# Side-chain swaps in an antibody Fv against an HTH LytTR-type protein

The target is an HTH LytTR-type domain-containing protein from Bacteroidaceae.

Target sequence: MKKFVELKTVEKGNVLVNVNHIVSIESLTDDTLRILLVGSSKDSSMLYYTVSESTETMKRKLWELLL

Starting Fv, numbered sequentially along each chain: VH: QVQLVQSGAEVKKPGASVKVSCKASGYTFNFYLINWMRQAPGQGLEWMGWIIVFNGRTTYADKFQGRVTFTLDTSISTAYMELSRLRSDDTAVYYCARFTFFYPPTDDTDIWGQGTLVTVSS VL: DVVMTQSPLSLPVTLGQPASISCRSSQSLVDINDHTFLHWYLQKPGQSPQLLIYEASNRFSGVPDRFSGSGSGTDFTLKISRVEAEDVGVYYCMQVRQLPFTFGQGTKLEIK

Here is the predicted structure of the unmutated complex.
């Protein structure tokens, strides 16, 4: 089953992302983080967003979705 | 203080397999990639693929698909690369690394292991 | 695959003189958020590669200011304003824009 998470991004506002495309998450501050994504298929392109959420909140969201 | 420390050099015969370890220290996150590269003697760098530490999902470069396997033992913060059906042109230094992708980088995000020489000869 | 082409491949330089290395990609390295996925590495003799410049133009922590990077889209340049003995090694550009990640062929800098 495909699972999606809504990200509050600086670059594009609220973005809906397939959690299977998340490959890295790093804290920038206590209340912001960077999420690295890869596209699917042959031309897998890298993309990152700056997200206005705490690392702890994001870990809880992703933990439930990625299990 | 952040480090990736690799296992020691290996000498193998054609047709054998090799398993290289890469132990991470100084990290507290489970949401990062470990990349694997190799460098044949006197030649350039070649990306082999990655493993997502959180869930163990892998992506392999097409050239290595079917011969390489990346695994994790998260209890000891260690990633592994196993390359099977070795040939003489697999002789190379093998590196694990965490690349930076973000501007600006944070949390010591560009770290390479010291490299592991694998020599394949009859 | 994105092909990364470096020139020159061999770069003998007199100490104290400038050096310039070119890197071209077969595709744009800029994402939709205007992030540029091009890095420069130095591999000193007997060592692992070390990051010099990230996102085309930003010096990594601890890198001397004689190193600078520039470029846009597909054409990138690394410059060393005054070459020192410690700068000897092989310089690689690397793209992390799309899989598979690829490196330039390397530029061997030597003191002549």
């Amino acid at each position: 089953m495909k699972k999606f998470v809504e990200l509050k991004t600086v670059e594009k506002g609220n973005v809906l992302v397939n959690v299977n495309h998340i490959v890295s998450i790093e804290s920038l501050t206590d209340d912001t983080l960077r999420i690295l994504l890869v596209g699917s298929s042959k031309d897998s392109s890298m993309l990152y967003y700056t997200v206005s959420e705490s690392t702890e909140t994001m870990k809880r969201k992703l933990w439930e979705l990625l299990l | 203080q952040v480090q990736l420390v690799q296992s020691g050099a290996e000498v193998k015969k054609p047709g054998a397999s090799v398993k290289v370890s890469c132990k991470a220290s100084g990290y507290t996150f489970n949401f990062y990639l470990i990349n694997w590269m190799r460098q044949a003697p006197g030649q350039g760098l070649e990306w082999m693929g990655w493993i997502i530490v959180f869930n163990g999902r892998t992506t392999y470069a097409d050239k290595f698909q079917g011969r390489v396997t990346f695994t994790l033992d998260t209890s000891i913060s260690t990633a592994y690369m196993e390359l099977s059906r070795l040939r003489s042109d697999d002789t190379a230094v093998y590196y694990c690394a965490r690349f930076t992708f973000f501007y600006p980088p944070t949390d010591d995000t560009d770290i390479w292991g010291q490299g592991t020489l694998v020599t394949v000869s009859s | 695959d994105v092909v990364m082409t470096q020139s020159p491949l061999s770069l003998p330089v007199t100490l104290g003189q400038p050096a310039s290395i070119s890197c071209r990609s077969s595709q744009s390295l800029v994402d939709i958020n205007d992030h540029t996925f091009l890095h420069w590495y130095l591999q000193k003799p007997g060592q692992s590669p070390q990051l010099l410049i990230y996102e085309a133009s930003n010096r990594f922590s601890g890198v001397p200011d004689r190193f600078s990077g520039s470029g846009s889209g597909t054409d990138f340049t690394l410059k060393i304003s005054r070459v020192e003995a410690e700068d000897v090694g092989v310089y690689y550009c690397m793209q992390v824009r799309q899989l598979p990640f690829t490196f330039g062929q390397g530029t061997k800098l030597e003191i002549k």

All structures here are computed, and each outcome comes from comparing predictions, not measurements.

## 1. Heavy L33H/W50F/F102Y

With heavy L33H/W50F/F102Y, the binder is predicted to hold the target less tightly. Heavy H33 and F50 still meet target V23, but the smaller ring at 50 misses target V38 and M46. Heavy F102 lies against target E26, R34, I35, L36 and Y48, whereas tyrosine moves to target L28. The salt bridge from heavy R98 to target E26 also disappears. No single swap can be blamed.

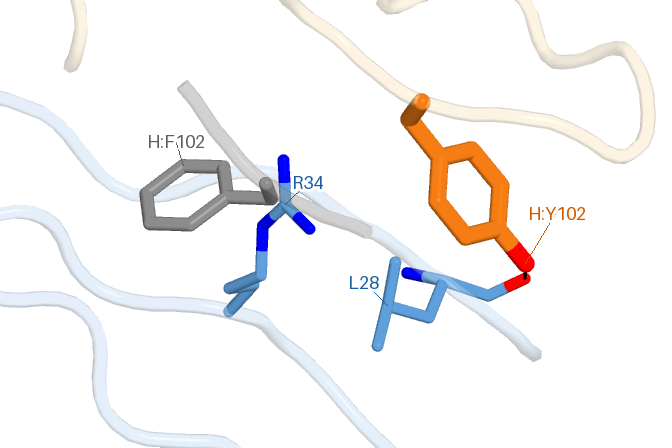
Heavy F102Y near target L28 and R34, with the old binder laid onto the new pose (old side chain gray, new orange, target residues blue). Throughout, dashed lines are the polar contacts of just the one model drawn; the text counts only contacts that most of the models share.

## 2. Heavy Y32F

For the heavy Y32F mutant, predicted binding is about the same. Either ring only grazes target V23 and S24, so the hydroxyl probably matters little. The swap is not kept.

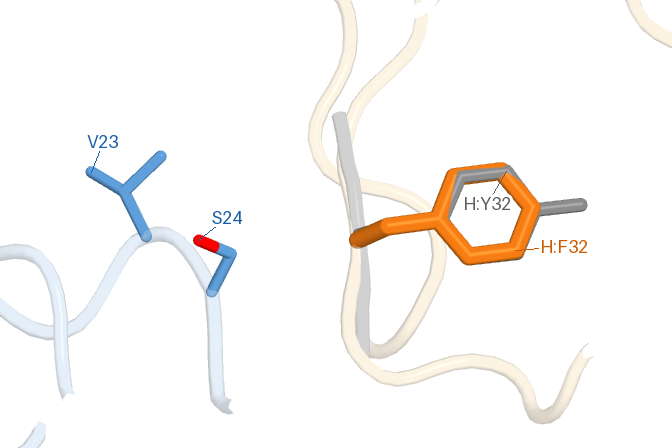
Heavy Y32F beside target V23 and S24.

## 3. Light N33L

For binding to the target, light N33L is predicted to be detrimental. Leucine keeps target E11 and Y49 and adds K12 and L47, but cannot replace asparagine's hydrogen bond to the target Y48 backbone. That bond seems worth more than extra packing.

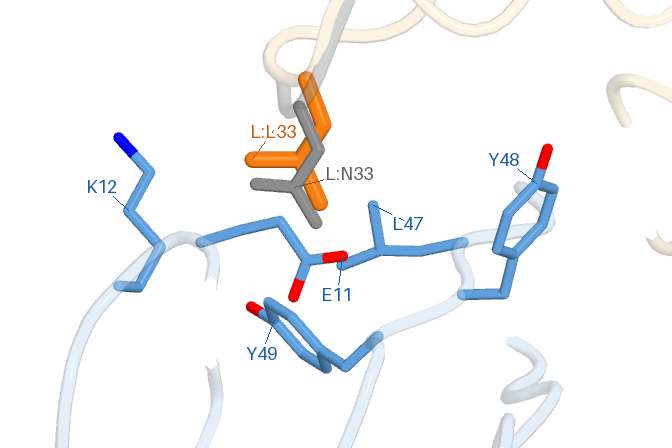
Light N33L among target E11, K12, L47, Y48 and Y49.

## 4. Heavy F102H/Y103L, light E55A

Mutant: heavy F102H/Y103L with light E55A. Predicted verdict: strongly destabilizing for binding. Of phenylalanine's partners, the smaller, more polar heavy H102 retains only target Y48. Heavy L103 rests against target R34 and Y48 without the earlier backbone hydrogen bonds, and light A55 loses glutamate's bond to target Y48. The heavy R98 salt bridge breaks too; these costs cannot be separated.

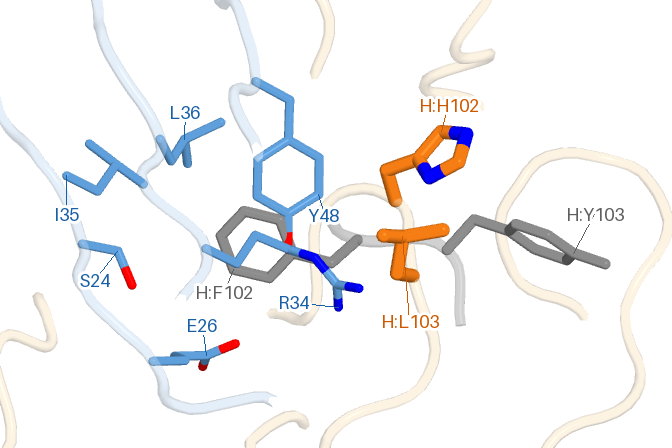
Heavy F102H/Y103L near target E26, R34, L36 and Y48.

## 5. Light Q98L

With light Q98L, the modelled binder appears to bind less tightly. Glutamine touches target S45, and leucine adds target D43. This polar loop may be a poor setting for a hydrocarbon side chain.

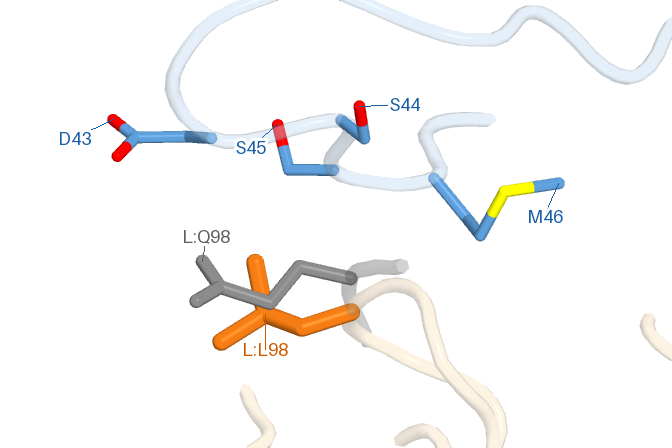
Light Q98L beside target D43, S44, S45 and M46.

## 6. Heavy F54V

For the heavy F54V mutant, computed binding is far worse. Valine still reaches target W63 and L66, but presumably covers these large hydrophobic residues less fully than a ring. Losses elsewhere include the salt bridge between heavy R98 and target E26.

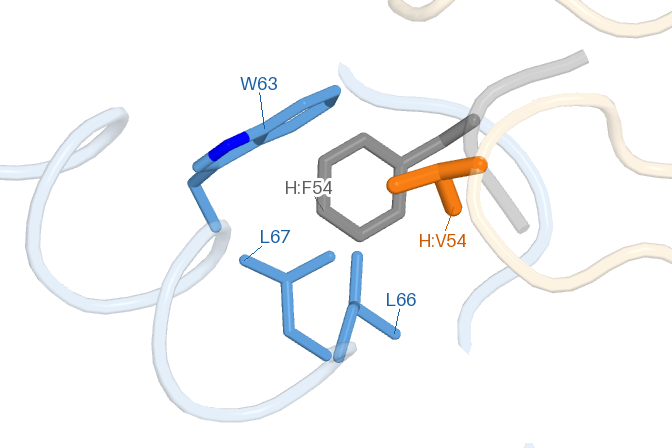
Heavy F54V near target W63, L66 and L67.

## 7. Heavy I52L

For binding to the target, heavy I52L is predicted to be beneficial. Both isomers sit against target V23, so the local contacts do not explain the gain. Elsewhere, the heavy P104 backbone gains a hydrogen bond to target R34, perhaps through subtly different seating. This mutant becomes the best design so far.

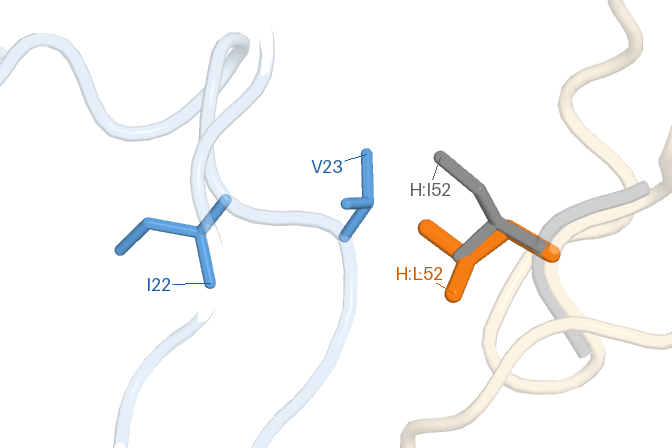
Heavy I52L beside target I22 and V23.

## 8. Light F37V

Mutant: light F37V, added to heavy I52L. Predicted verdict: strongly destabilizing for binding. Phenylalanine spans target M46, L47 and Y48, while valine hardly reaches Y48. Heavy Y103 and P104 lose backbone hydrogen bonds to target Y48 and R34 respectively, suggesting that the ring also helps position CDR-H3.

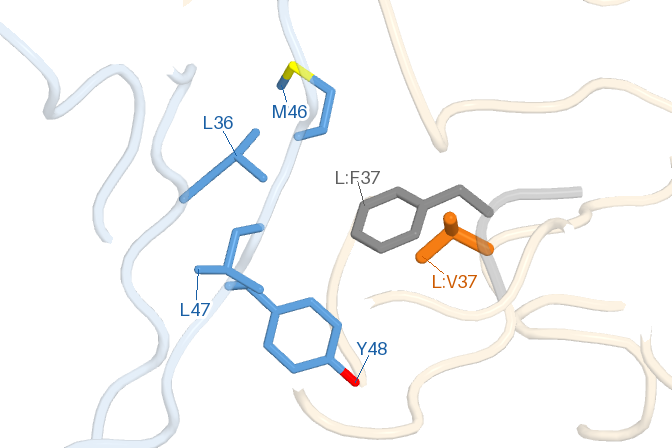
Light F37V near target M46, L47 and Y48.

## 9. Heavy L33V/R98N/F101I

With heavy L33V/R98N/F101I, the binder is expected to bind much less tightly. In the best design so far, these positions meet target V23, E26 and L36 respectively. Each swap shrinks a side chain, and asparagine lacks the charge for a salt bridge. The mutant has no reliable placement, so the cause stays uncertain.

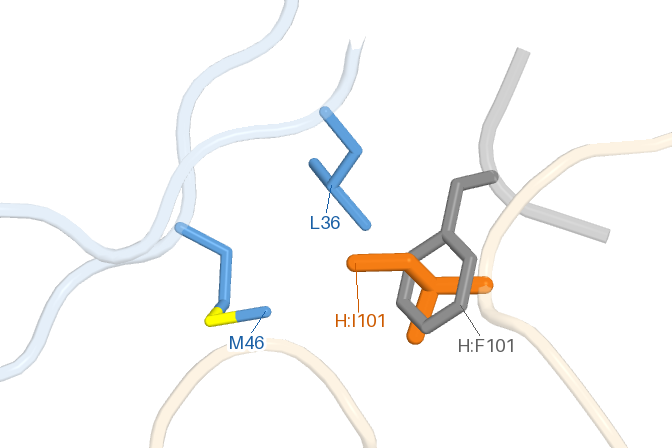
Heavy F101I with target L36 and M46.

## 10. Heavy F31K

For the heavy F31K mutant, predicted binding is far worse. Phenylalanine lies against target I22, V23, S24, I25 and L66, and its backbone pairs with that of I25. With lysine the pose shifts, leaving it only brushing target V10 and E11. The largely hydrophobic site probably cannot accommodate a charge.

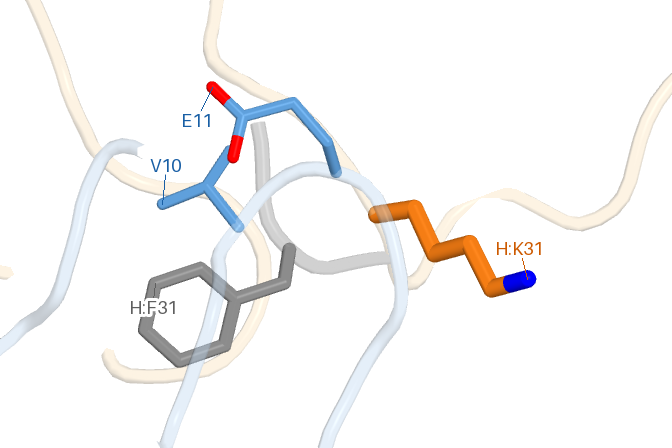
Heavy F31K near target V10 and E11, with the old binder laid onto the new pose.

## 11. Heavy P104K

For binding to the target, heavy P104K is computed to be detrimental. Proline rests on target L28 while its backbone hydrogen-bonds to target R34. Lysine loses that bond and most of the packing, possibly because proline's rigid ring shapes the loop.

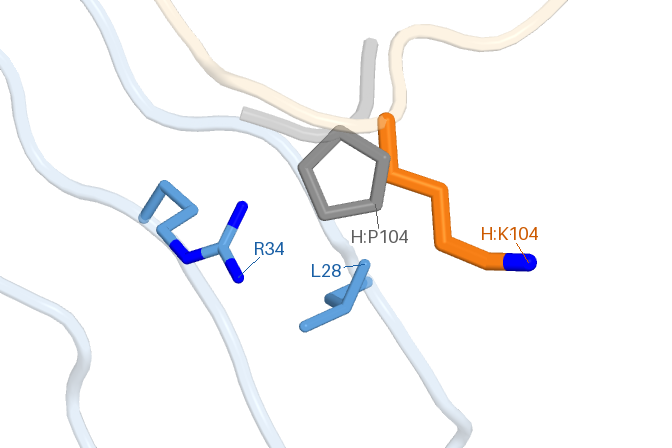
Heavy P104K beside target L28 and R34.

## 12. Heavy R57Q/F101M/P104Y

Mutant: heavy R57Q/F101M/P104Y. Predicted verdict: strongly destabilizing for binding. Beforehand, heavy R57 hydrogen-bonds to the backbone of target N20 and I22, heavy F101 covers target L36, and heavy P104 meets target L28 and R34. The new complex is too uncertain to show which contacts survive.

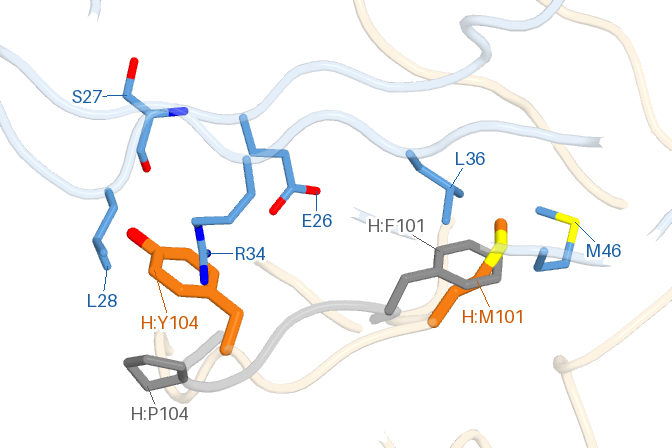
Heavy F101M/P104Y, laid onto the earlier design's pose, near target L28, R34, L36 and M46.

## 13. Light I32T/F37Y/E55S

With light I32T/F37Y/E55S, the binder is predicted to bind more tightly. Light T32 trades packing against target L47 for a backbone hydrogen bond to target K12, which light N33 now bonds as well. Light Y37 keeps a ring on target M46 and Y48 and adds a hydrogen bond to the Y48 backbone. Light S55 gives up glutamate's bond to target Y48, and heavy Y103 loses its bond to target R34. The new bonds plausibly outweigh the losses, though no swap is tested alone. All three join heavy I52L in the best design so far.

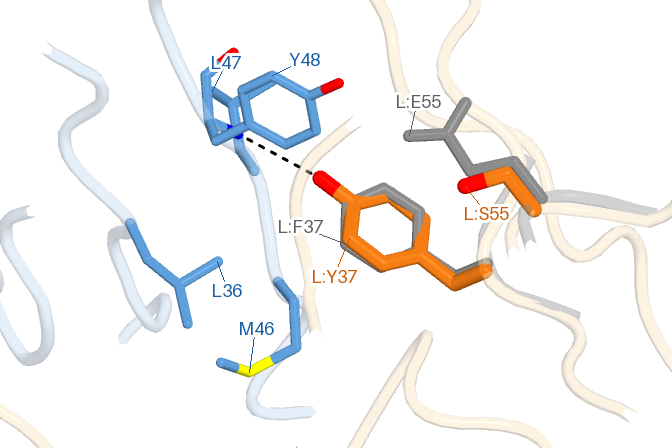
Light F37Y/E55S near target M46, L47 and Y48.

## 14. Heavy P104Q, light D31T/T32V

For the mutant combining heavy P104Q with light D31T/T32V, modelled binding is far worse. The swaps replace the proline on target L28 and R34, the aspartate on target L47 and the threonine bonded to target K12. Without a trustworthy pose, their roles remain unresolved.

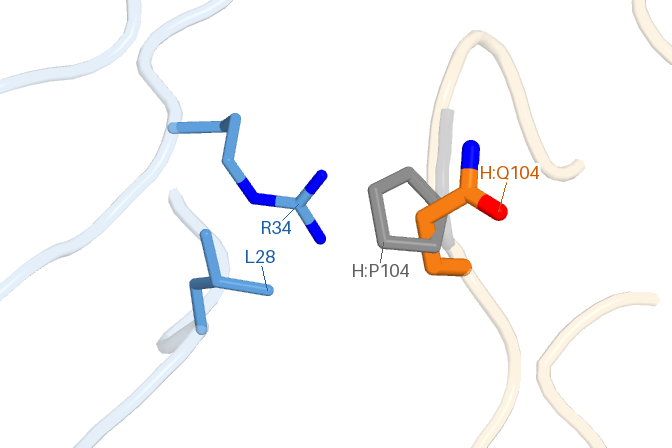
Heavy P104Q, laid onto the earlier design's pose, beside target L28 and R34.

## 15. Heavy F101K/Y103D, light Q98N

For binding to the target, heavy F101K/Y103D with light Q98N is predicted to be highly detrimental. Heavy K101 keeps target L36 and adds M46, the heavy D103 backbone bonds to target R34 as well as Y48, and light N98 turns a glancing contact with target S45 into a hydrogen bond. However, heavy F29 leaves target K59 and heavy F31 leaves target V23. The contacts explain little; placing lysine's charge against hydrophobic residues may contribute.

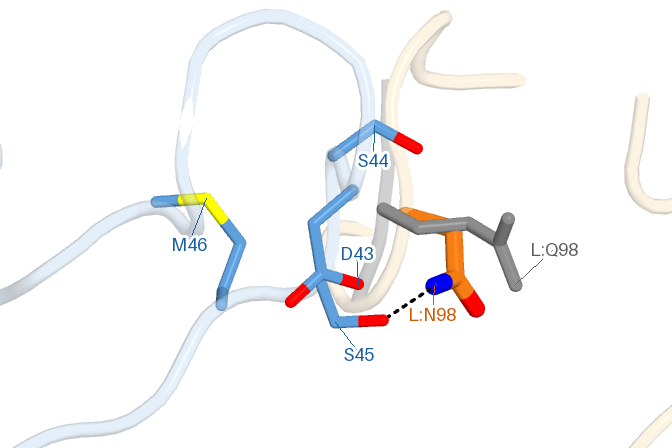
Light Q98N beside target D43, S44, S45 and M46.

## 16. Heavy P105W, light N33R/H35I

Mutant: heavy P105W with light N33R/H35I. Predicted verdict: strongly destabilizing for binding. Heavy P105 only skims target R34, but light N33 and H35 both touch target E11 and hydrogen-bond to the target Y48 backbone. Isoleucine's side chain cannot make that bond, and arginine may be too long, although no dependable pose supports either explanation.

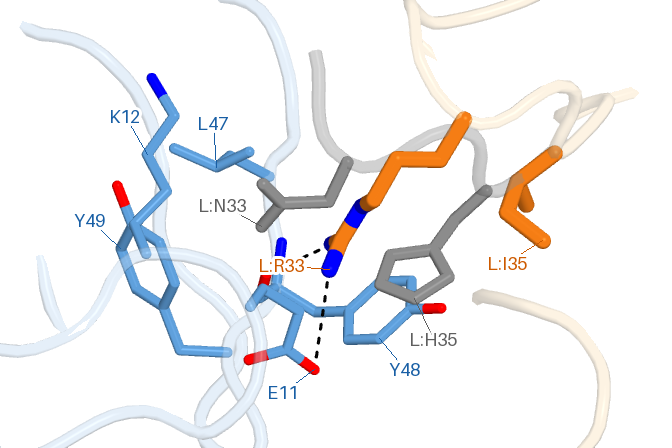
Light N33R/H35I with target E11, K12, Y48 and Y49.

## What this target wants

The best design overall carries heavy I52L and light I32T/F37Y/E55S. Its interface is confidently modelled, and its predicted binding is far better than that of the starting Fv.

Final sequence: VH: QVQLVQSGAEVKKPGASVKVSCKASGYTFNFYLINWMRQAPGQGLEWMGWILVFNGRTTYADKFQGRVTFTLDTSISTAYMELSRLRSDDTAVYYCARFTFFYPPTDDTDIWGQGTLVTVSS VL: DVVMTQSPLSLPVTLGQPASISCRSSQSLVDTNDHTYLHWYLQKPGQSPQLLIYSASNRFSGVPDRFSGSGSGTDFTLKISRVEAEDVGVYYCMQVRQLPFTFGQGTKLEIK

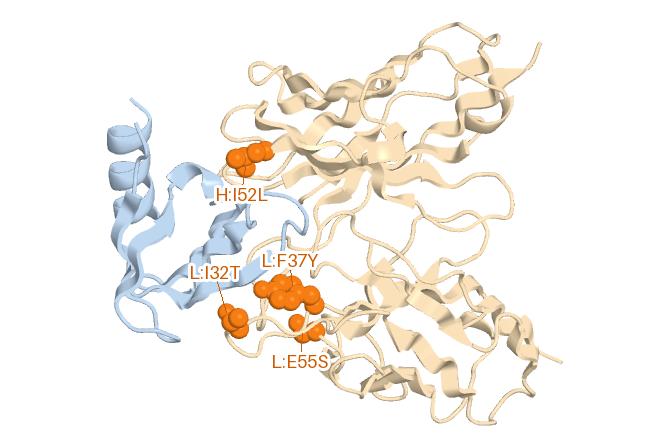
The final complex, with the target pale blue, the binder pale orange and side chains that differ from the start as orange spheres.

The predictions favor aromatic rings on the target's hydrophobic surfaces. Single swaps support heavy F31 on target I22 through I25, heavy F54 on target L66, and a ring at light 37 on target M46 and Y48. Combined swaps suggest, less firmly, keeping heavy W50, F101 and F102. Against target V23, heavy 52 does better as leucine than isoleucine.

Around that packing, they favor well-placed polar groups: light N33, H35 and Y37 bonding to the target Y48 backbone, light T32 and N33 reaching target K12, and heavy R98 pairing with target E26. Proline suits heavy 104, beside target L28 and R34.

They disfavor shrinking the contacting rings, putting charges on hydrophobic patches, and replacing the amides at light 33 or 98 with leucine, even when it touches more of the target.